# Redesigning a minibinder against a DUF1795 protein

Our target was the DUF1795 domain-containing protein from Natronosporangium hydrolyticum.

Target sequence: MTAGRGVTQYEHPSAAFMLSLPEQWERIEDIEGVALVAVEPPRGPWFRANVVVTIGQIEPGAPVTDWQDETLELLRQTLQEFVLIDVADGELAGAPARRTLAHHTIEDEEAVNAVVIEQWAVVAGGLGFTLTASVAALEYADYADLFYRVAAGFRPDPEFVP

Starting binder: MKTRKEKKRKKRKKKLKRKFKKRIKKLKKQIKKLKKSDDPESKRQIRRIERQMQILVQFFLALMFFYN

Structure prediction before any mutation:
Amino acid sequence: MTAGRGVTQYEHPSAAFMLSLPEQWERIEDIEGVALVAVEPPRGPWFRANVVVTIGQIEPGAPVTDWQDETLELLRQTLQEFVLIDVADGELAGAPARRTLAHHTIEDEEAVNAVVIEQWAVVAGGLGFTLTASVAALEYADYADLFYRVAAGFRPDPEFVP
Amino acid sequence: MKTRKEKKRKKRKKKLKRKFKKRIKKLKKQIKKLKKSDDPESKRQIRRIERQMQILVQFFLALMFFYN
């Protein structure tokens, strides 16, 4: 095994947050409406695991549960065959956080393809963050530790002012 | 010479791209209409629609670029 499978610290150009990302994943920062897309290199025909960060405005003083509940409702309305698997409370870098594990499908003419998402909703500094990791459902067990390490490295900048 | 499967995948991706663009356009129209009102409820609905567009963009990327 080579050492190229580690994670490194990523600092977003806006300075609004940092997180840990695998060294070899592509970082895409120029998609309107999305702060970051980090994506696994192509592996032939297989789904490329990815982590997406979004940032939104929240009501002053709104708890992370409000941010999470609104996000879950929108996911349920938008994704095909959405199934909530687990929700857990916690903190990321001392900021209130909620973890969601869910399943949905992507359908084409030939097959129904299962995807697992693992999302962390975080509130800090008057902003709501979502970190969403996606992977083919059959591969989730192989990526779960990596996604945990990515989320555990998430740090909103406490000095960032929008 | 492309296989029958490869031609079907490209046609499906074009169909999905068209559906995605229609959904985004509809949501942007809703935001424009809501911006005519300056009340707190309209502002909350705009934020919800913006978040829905973020979700659509995120999962459209998965369909078009990350899932081969």
């Amino acid at each position: 095994m080579t050492a190229g499978r580690g994670v490194t610290q990523y600092e977003h150009p806006s300075a609004a947050f940092m997180l840990s990302l695998p060294e070899q994943w592509e970082r895409i920062e120029d998609i309107e409406g999305v702060a970051l897309v980090a994506v696994e290199p192509p592996r032939g025909p297989w789904f490329r695991a990815n982590v997406v960060v979004t940032i939104g405005q929240i009501e002053p003083g709104a708890p992370v549960t409000d941010w999470q509940d609104e996000t879950l409702e929108l996911l349920r309305q938008t994704l095909q065959e959405f199934v909530l698997i687990d929700v857990a409370d916690g903190e990321l870098a001392g900021a209130p956080a909620r973890r969601t594990l869910a399943h949905h499908t992507i359908e084409d003419e030939e097959a129904v393809n299962a995807v697992v998402i693992e999302q962390w909703a975080v509130v800090a500094g008057g902003l709501g963050f979502t970190l969403t990791a996606s992977v083919a459902a059959l591969e989730y067990a192989d990526y779960a530790d990596l996604f945990y390490r990515v989320a555990a490295g998430f740090r909103p900048d406490p000095e960032f002012v929008p | 010479m492309k296989t029958r499967k490869e031609k079907k995948r490209k046609k499906r991706k074009k169909k999905l791209k068209r559906k995605f663009k229609k959904r985004i356009k509809k949501l942007k129209k809703q935001i424009k209409k809501l911006k005519k009102s300056d009340d707190p409820e309209s502002k909350r609905q705009i934020r919800r629609i913006e978040r829905q567009m973020q979700i659509l963009v995120q999962f459209f990327l998965a369909l078009m670029f990350f899932y081969n």

Every structure and binding verdict here came from computation rather than experiment.

## 1. R51F

When we introduced R51F, the predicted verdict for binding was severe impairment. R51, in the binder's second helix, had lain against the target's helical W67 and E70, forming a salt bridge with the glutamate. With phenylalanine, no reliable complex emerged, suggesting that a rigid, uncharged ring suited this spot poorly.

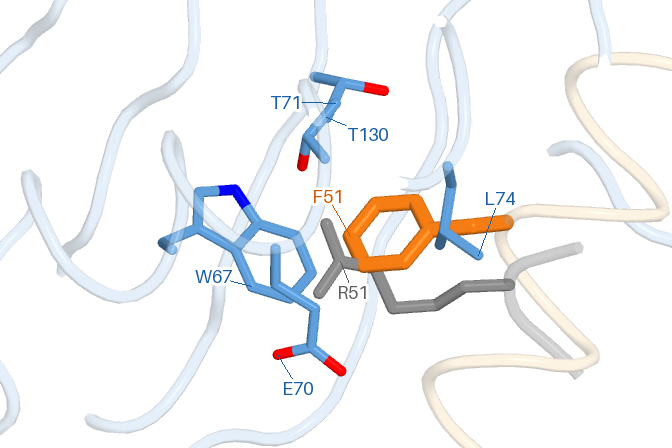
R51F near target W67 and E70, with the old side chain gray, the new one orange and target residues blue. Each close-up shows one of several predicted models, with close polar atoms joined by dashes; the text goes by what most predictions agree on, which may be fewer bonds.

## 2. F66E

We tried F66E, and modelled binding held steady. Late in the second helix, phenylalanine had packed against target V39, F47 and N50. Glutamate instead hydrogen-bonded to target N113, close to the like charge of D108. Why losing the ring cost so little was unclear.

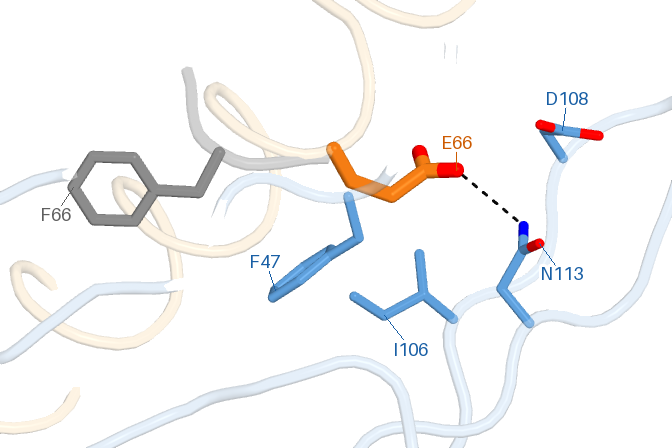
F66E near target F47, D108 and N113, with the old binder overlaid on the new pose.

## 3. R12M and R44Q

Computationally, the binder carrying R12M and R44Q bound comparably to the working design. In the first helix, R12's salt bridge to target D108 gave way to methionine grazing E109. In the second, position 44 lost its faint contact with target E59. Neither arginine seemed essential.

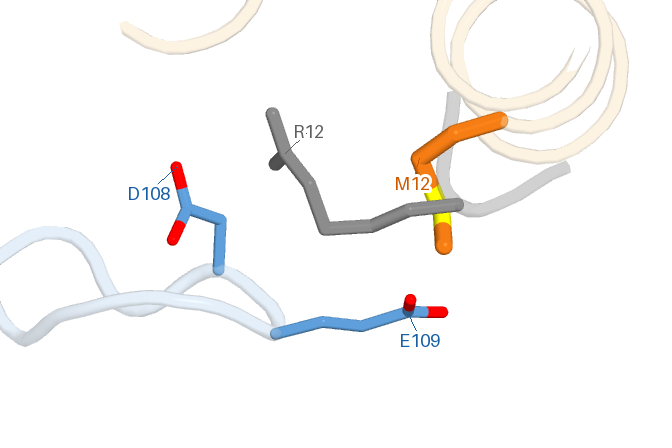
R12M beside target D108 and E109.

## 4. Y67N

With Y67N, the predicted verdict was no change. The tyrosine, in the binder's tail, had no consistent partner. Asparagine nestled against target G44 and P45 and hydrogen-bonded to the G44 backbone, while binder R48 lost its salt bridge to target E70, possibly offsetting that gain.

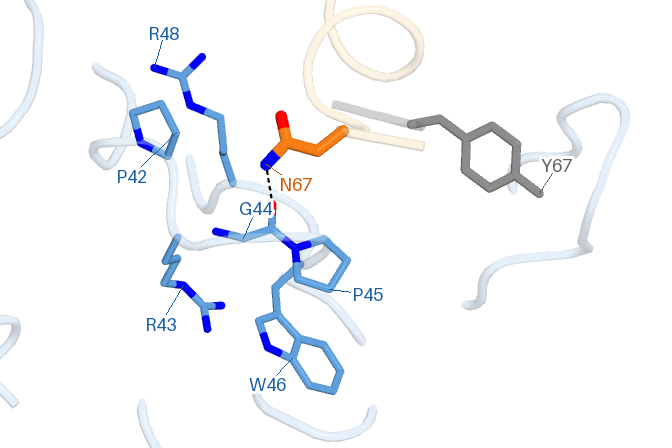
Y67N near target G44 and P45, with the old binder overlaid on the new pose.

## 5. A62G

We tried A62G, and binding stayed level in the model. This second-helix alanine had rested on target F47, which glycine only brushed. Its methyl group appeared dispensable, although new salt bridges from the first helix may have compensated.

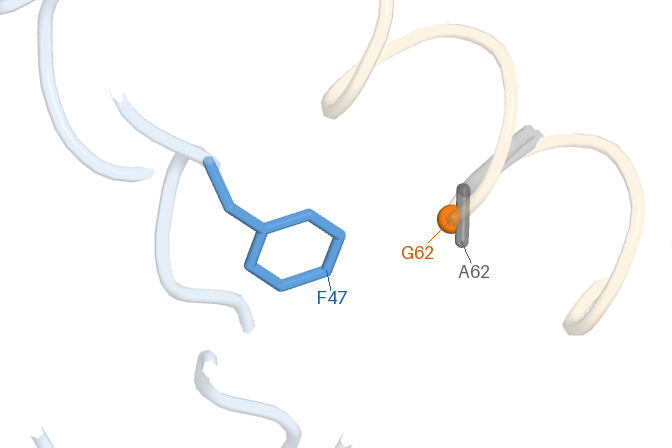
A62G beside target F47.

## 6. R23L

The R23L binder was computed to bind about as well as the working design. This first-helix arginine had only skimmed target T78, and leucine made no lasting contact, so the position probably mattered little to the interface.

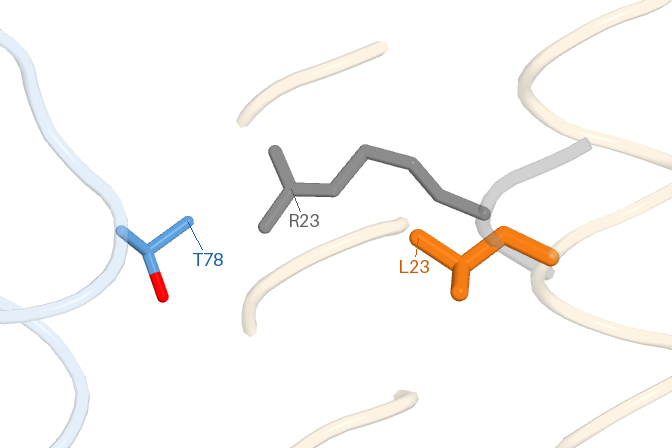
R23L near target T78.

## 7. R47M and V57A

Introducing R47M and V57A left predicted binding essentially unchanged. In the second helix, position 47 exchanged packing on target Q57 and a salt bridge with E59 for nonpolar contact with I58. Alanine at 57 loosened the contact with target V34. These loop contacts apparently allowed some give.

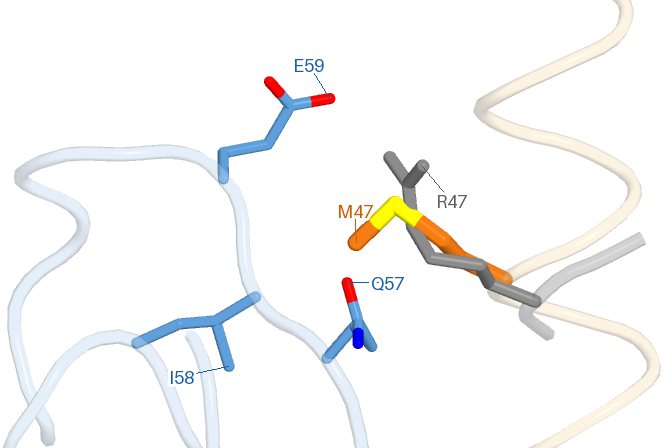
R47M beside target Q57, I58 and E59.

## 8. R48W

We tried R48W, and modelled binding held its ground. The second-helix arginine had paired with target E70, whereas tryptophan spread across E70, E73 and L74 on the target's helix. Broader packing may have made up for the missing charge.

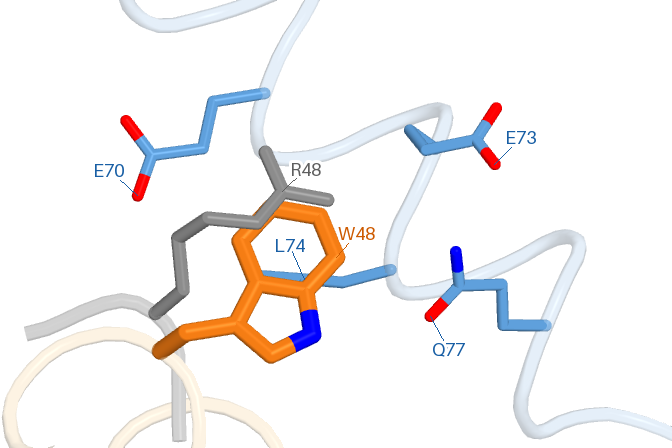
R48W against target E70, E73 and L74.

## 9. R47Y and Q52S

Computationally, the binder with R47Y and Q52S was on a par with the working design. Position 47 left target Q57 and E59, the tyrosine packing against E70 and hydrogen-bonding to it. A turn or so along the helix, the shorter serine hardly reached target L74, where glutamine had packed. Both positions looked adaptable.

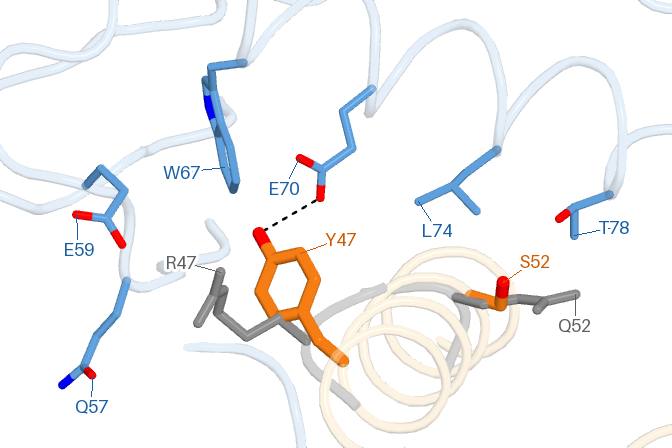
R47Y and Q52S near target Q57, E59, E70 and L74.

## 10. F59N

When F59N went in, the predicted verdict was improvement. In the second helix, phenylalanine had packed against target L75 and L79, and asparagine kept only L79. A polar residue is a surprising partner for leucines; perhaps the ring had been too bulky, though the contacts alone did not explain the gain. F59N entered the working design.

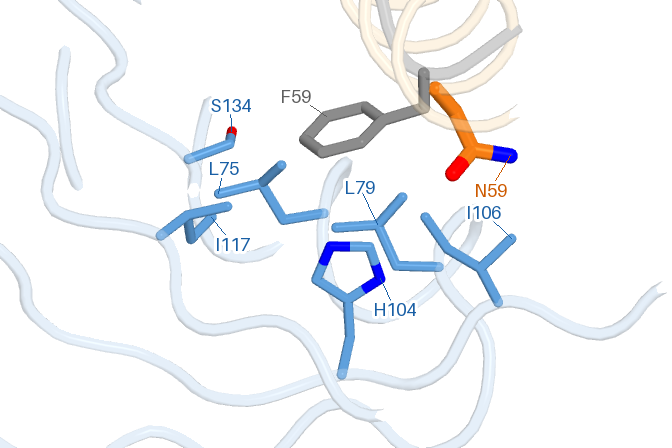
F59N beside target L75 and L79.

## 11. R12E

We tried R12E, and modelled binding held steady. In the updated working design, R12 had formed a salt bridge with target E110. Glutamate packed against target D108 and E109 and hydrogen-bonded to the E109 backbone, despite the like charge. This acidic patch apparently did not require a positive residue at 12.

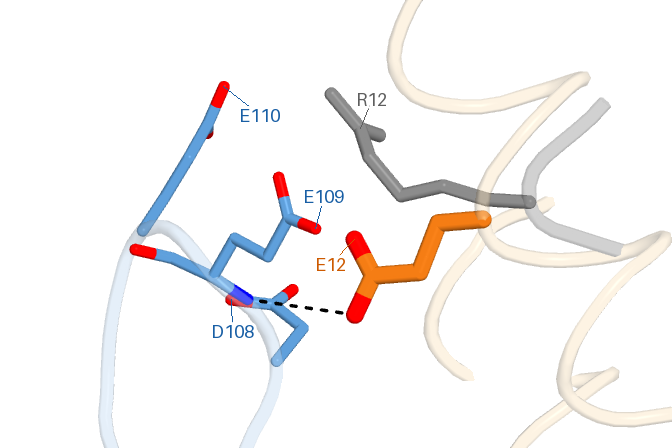
R12E beside target D108, E109 and E110.

## 12. R51W

Computationally, the R51W binder bound far less favorably than the working design. Arginine's packing on target W67 and E70 and its salt bridge gave way to no dependable pose at all. As with phenylalanine, a bulky ring seemed a poor substitute for a flexible, charged chain.

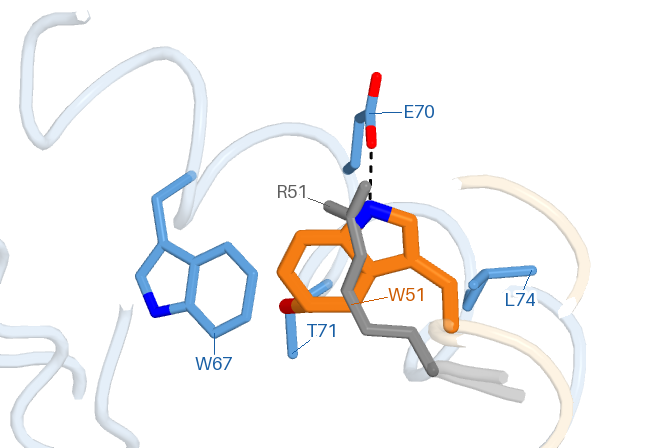
R51W near target W67, E70 and L74.

## 13. L63N

With L63N, the predicted verdict was stronger binding. Leucine and asparagine both packed against target I106 from the second helix. Elsewhere, binder R47 gained contact with target I58, F65 with I28, and F66 with V52, so the benefit may have come from the helix settling differently. We carried L63N forward.

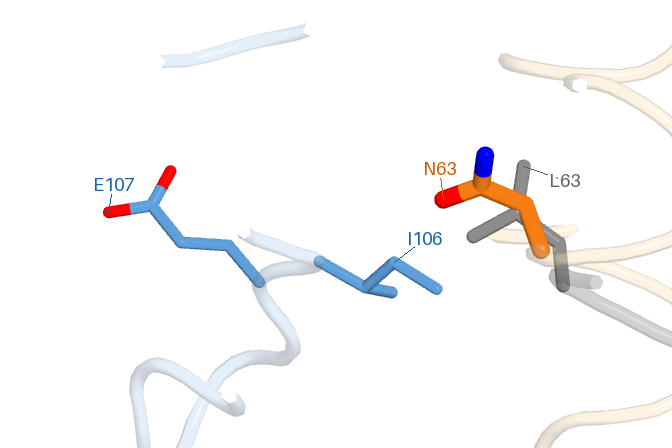
L63N beside target I106 and E107.

## 14. V57T

We tried V57T, and modelled binding stayed about the same. Threonine, branched like valine and similar in size, kept the packing against target V34. That loop seemed to tolerate the added hydroxyl.

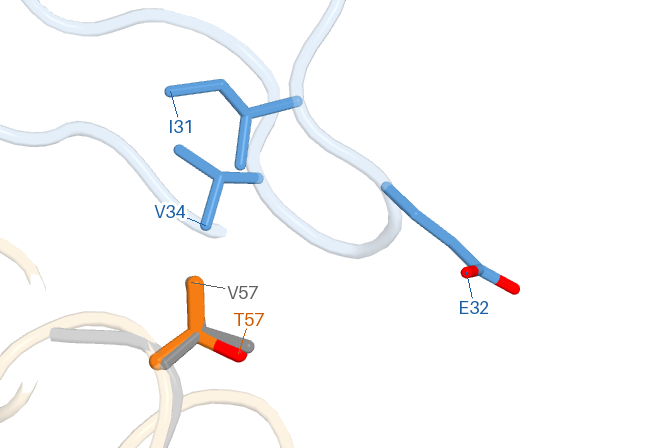
V57T near target I31, E32 and V34.

## 15. R51Q

The R51Q binder was computed to bind much more weakly than the working design. There, arginine had hydrogen-bonded to target T54 and T130. Glutamine kept the packing on target W67 and L74 but bonded to T71 instead, and binder Q54 lost its bond to the target's G33 backbone. Bulk alone therefore could not explain this position; arginine's reach and charged, hydrogen-donating tip probably mattered.

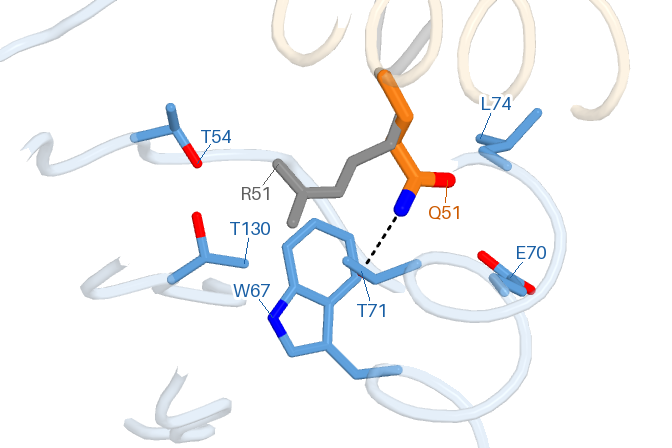
R51Q among target T54, W67, T71, L74 and T130.

## 16. Q54R

When we introduced Q54R, the predicted verdict was impairment. From the second helix, glutamine had hydrogen-bonded to the backbone of target G33 and I55. Arginine kept the packing on target T54 but lost those bonds. An amide can both donate and accept hydrogen bonds, and this one was probably the right length for the site.

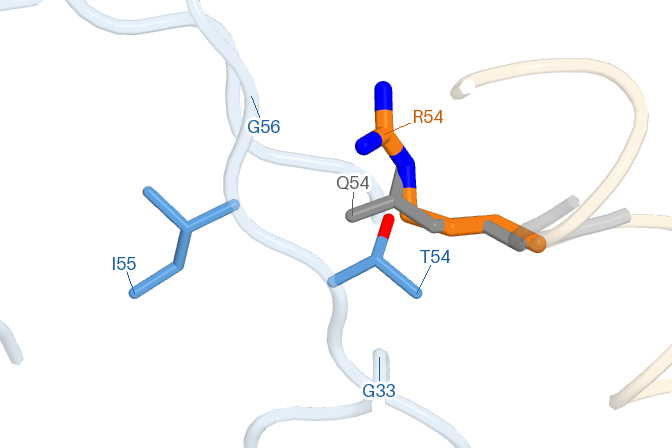
Q54R near target G33, T54 and I55.

## 17. Q52L

We tried Q52L, and modelled binding showed no real shift. Glutamine by now only grazed target L74, whereas leucine packed against it, a natural nonpolar pairing. Binder N63 lost contact with target I106, however, which may have cancelled the benefit.

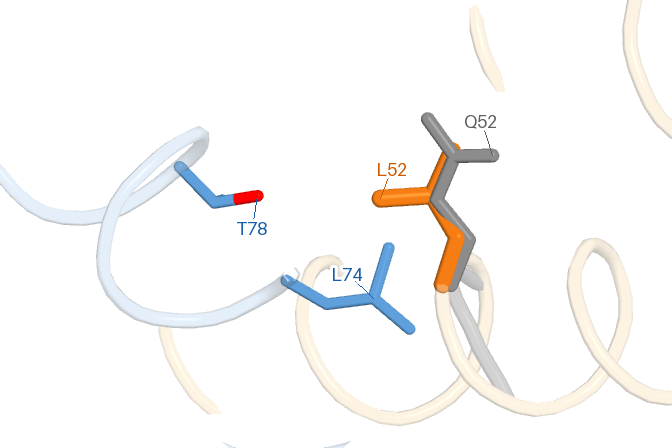
Q52L beside target L74 and T78.

## 18. K28R and N68Q

Computationally, the binder carrying K28R and N68Q matched the working design. Arginine preserved the first helix's salt bridge to target E32, and the terminal glutamine brushed target P45, much as asparagine had. Both mutations conserved the chemistry, which likely explained the result.

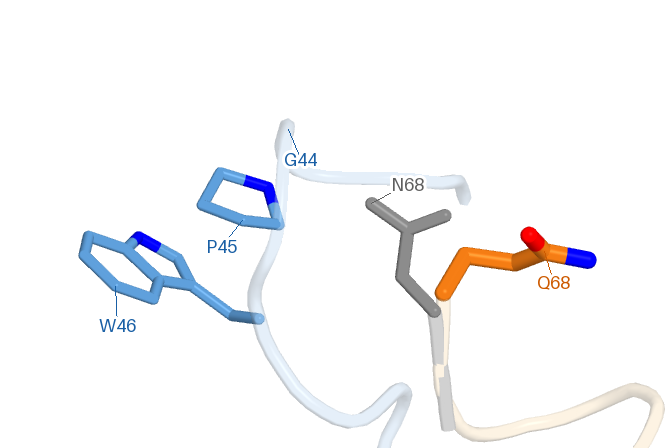
N68Q near target G44, P45 and W46.

## 19. Q52L and F65V

With Q52L and F65V together, the predicted verdict was improvement, and we kept both. Leucine again packed against target L74. Late in the second helix, F65 had lain on target I28 and V39, while valine merely brushed target R48. Since Q52L alone had been neutral, F65V seemed to contribute, by itself or in partnership. Removing the ring may have let the helix's end seat better, but the contacts did not establish that.

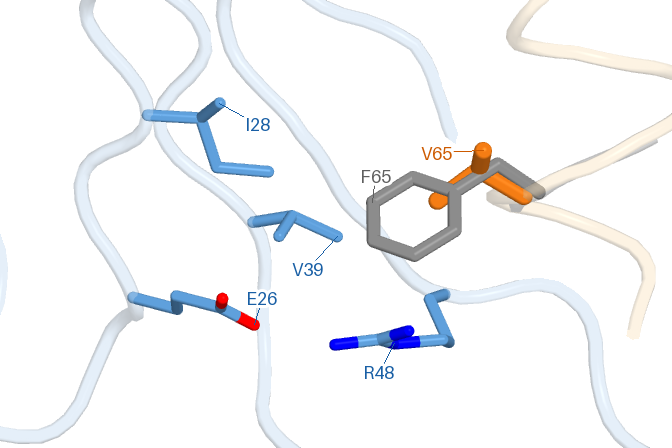
F65V near target I28, V39 and R48.

## The final design

The best design carried Q52L, F59N, L63N and F65V. It was predicted to bind far better than the starting binder, with a confidently modelled interface.

Final sequence: MKTRKEKKRKKRKKKLKRKFKKRIKKLKKQIKKLKKSDDPESKRQIRRIERLMQILVQNFLANMVFYN

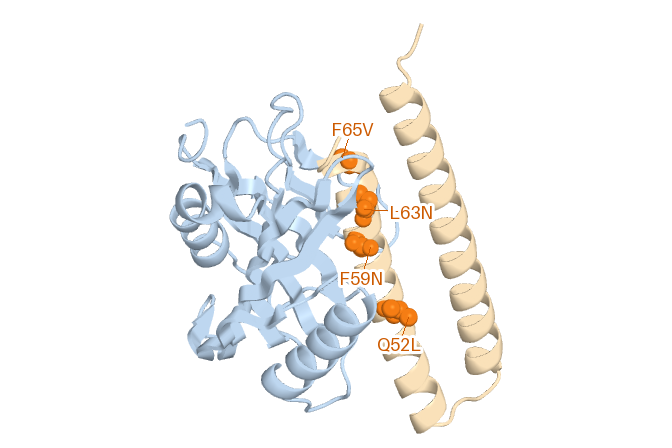
The whole final complex, with the target pale blue, the binder pale orange and side chains that differ from the start as orange spheres.

## What this target wanted

Above all, the predictions favored arginine at binder position 51, against the target's W67, E70, T71 and L74, and glutamine at 54, bonded to the backbone of target G33 and I55. Aromatic rings or glutamine at 51, and arginine at 54, were the choices to avoid.

Around these, the final model placed the binder's nonpolar L52 and I55 on the target's helix, and V57 and L61 on the loop bearing V34 and I31. Binder Q58 hydrogen-bonded to target T132, F66 covered target V37, V39, F47 and V52, and Y67 bonded to target D108 and N113. Not every such contact was necessary, since mutations at 57, 66 and 67 had been tolerated in earlier designs, as had the loss of charge at 12, 47 and 48.

Finally, the predictions favored restraint with large greasy side chains late in the second helix: asparagine at 59 and 63, and valine at 65 when paired with leucine at 52.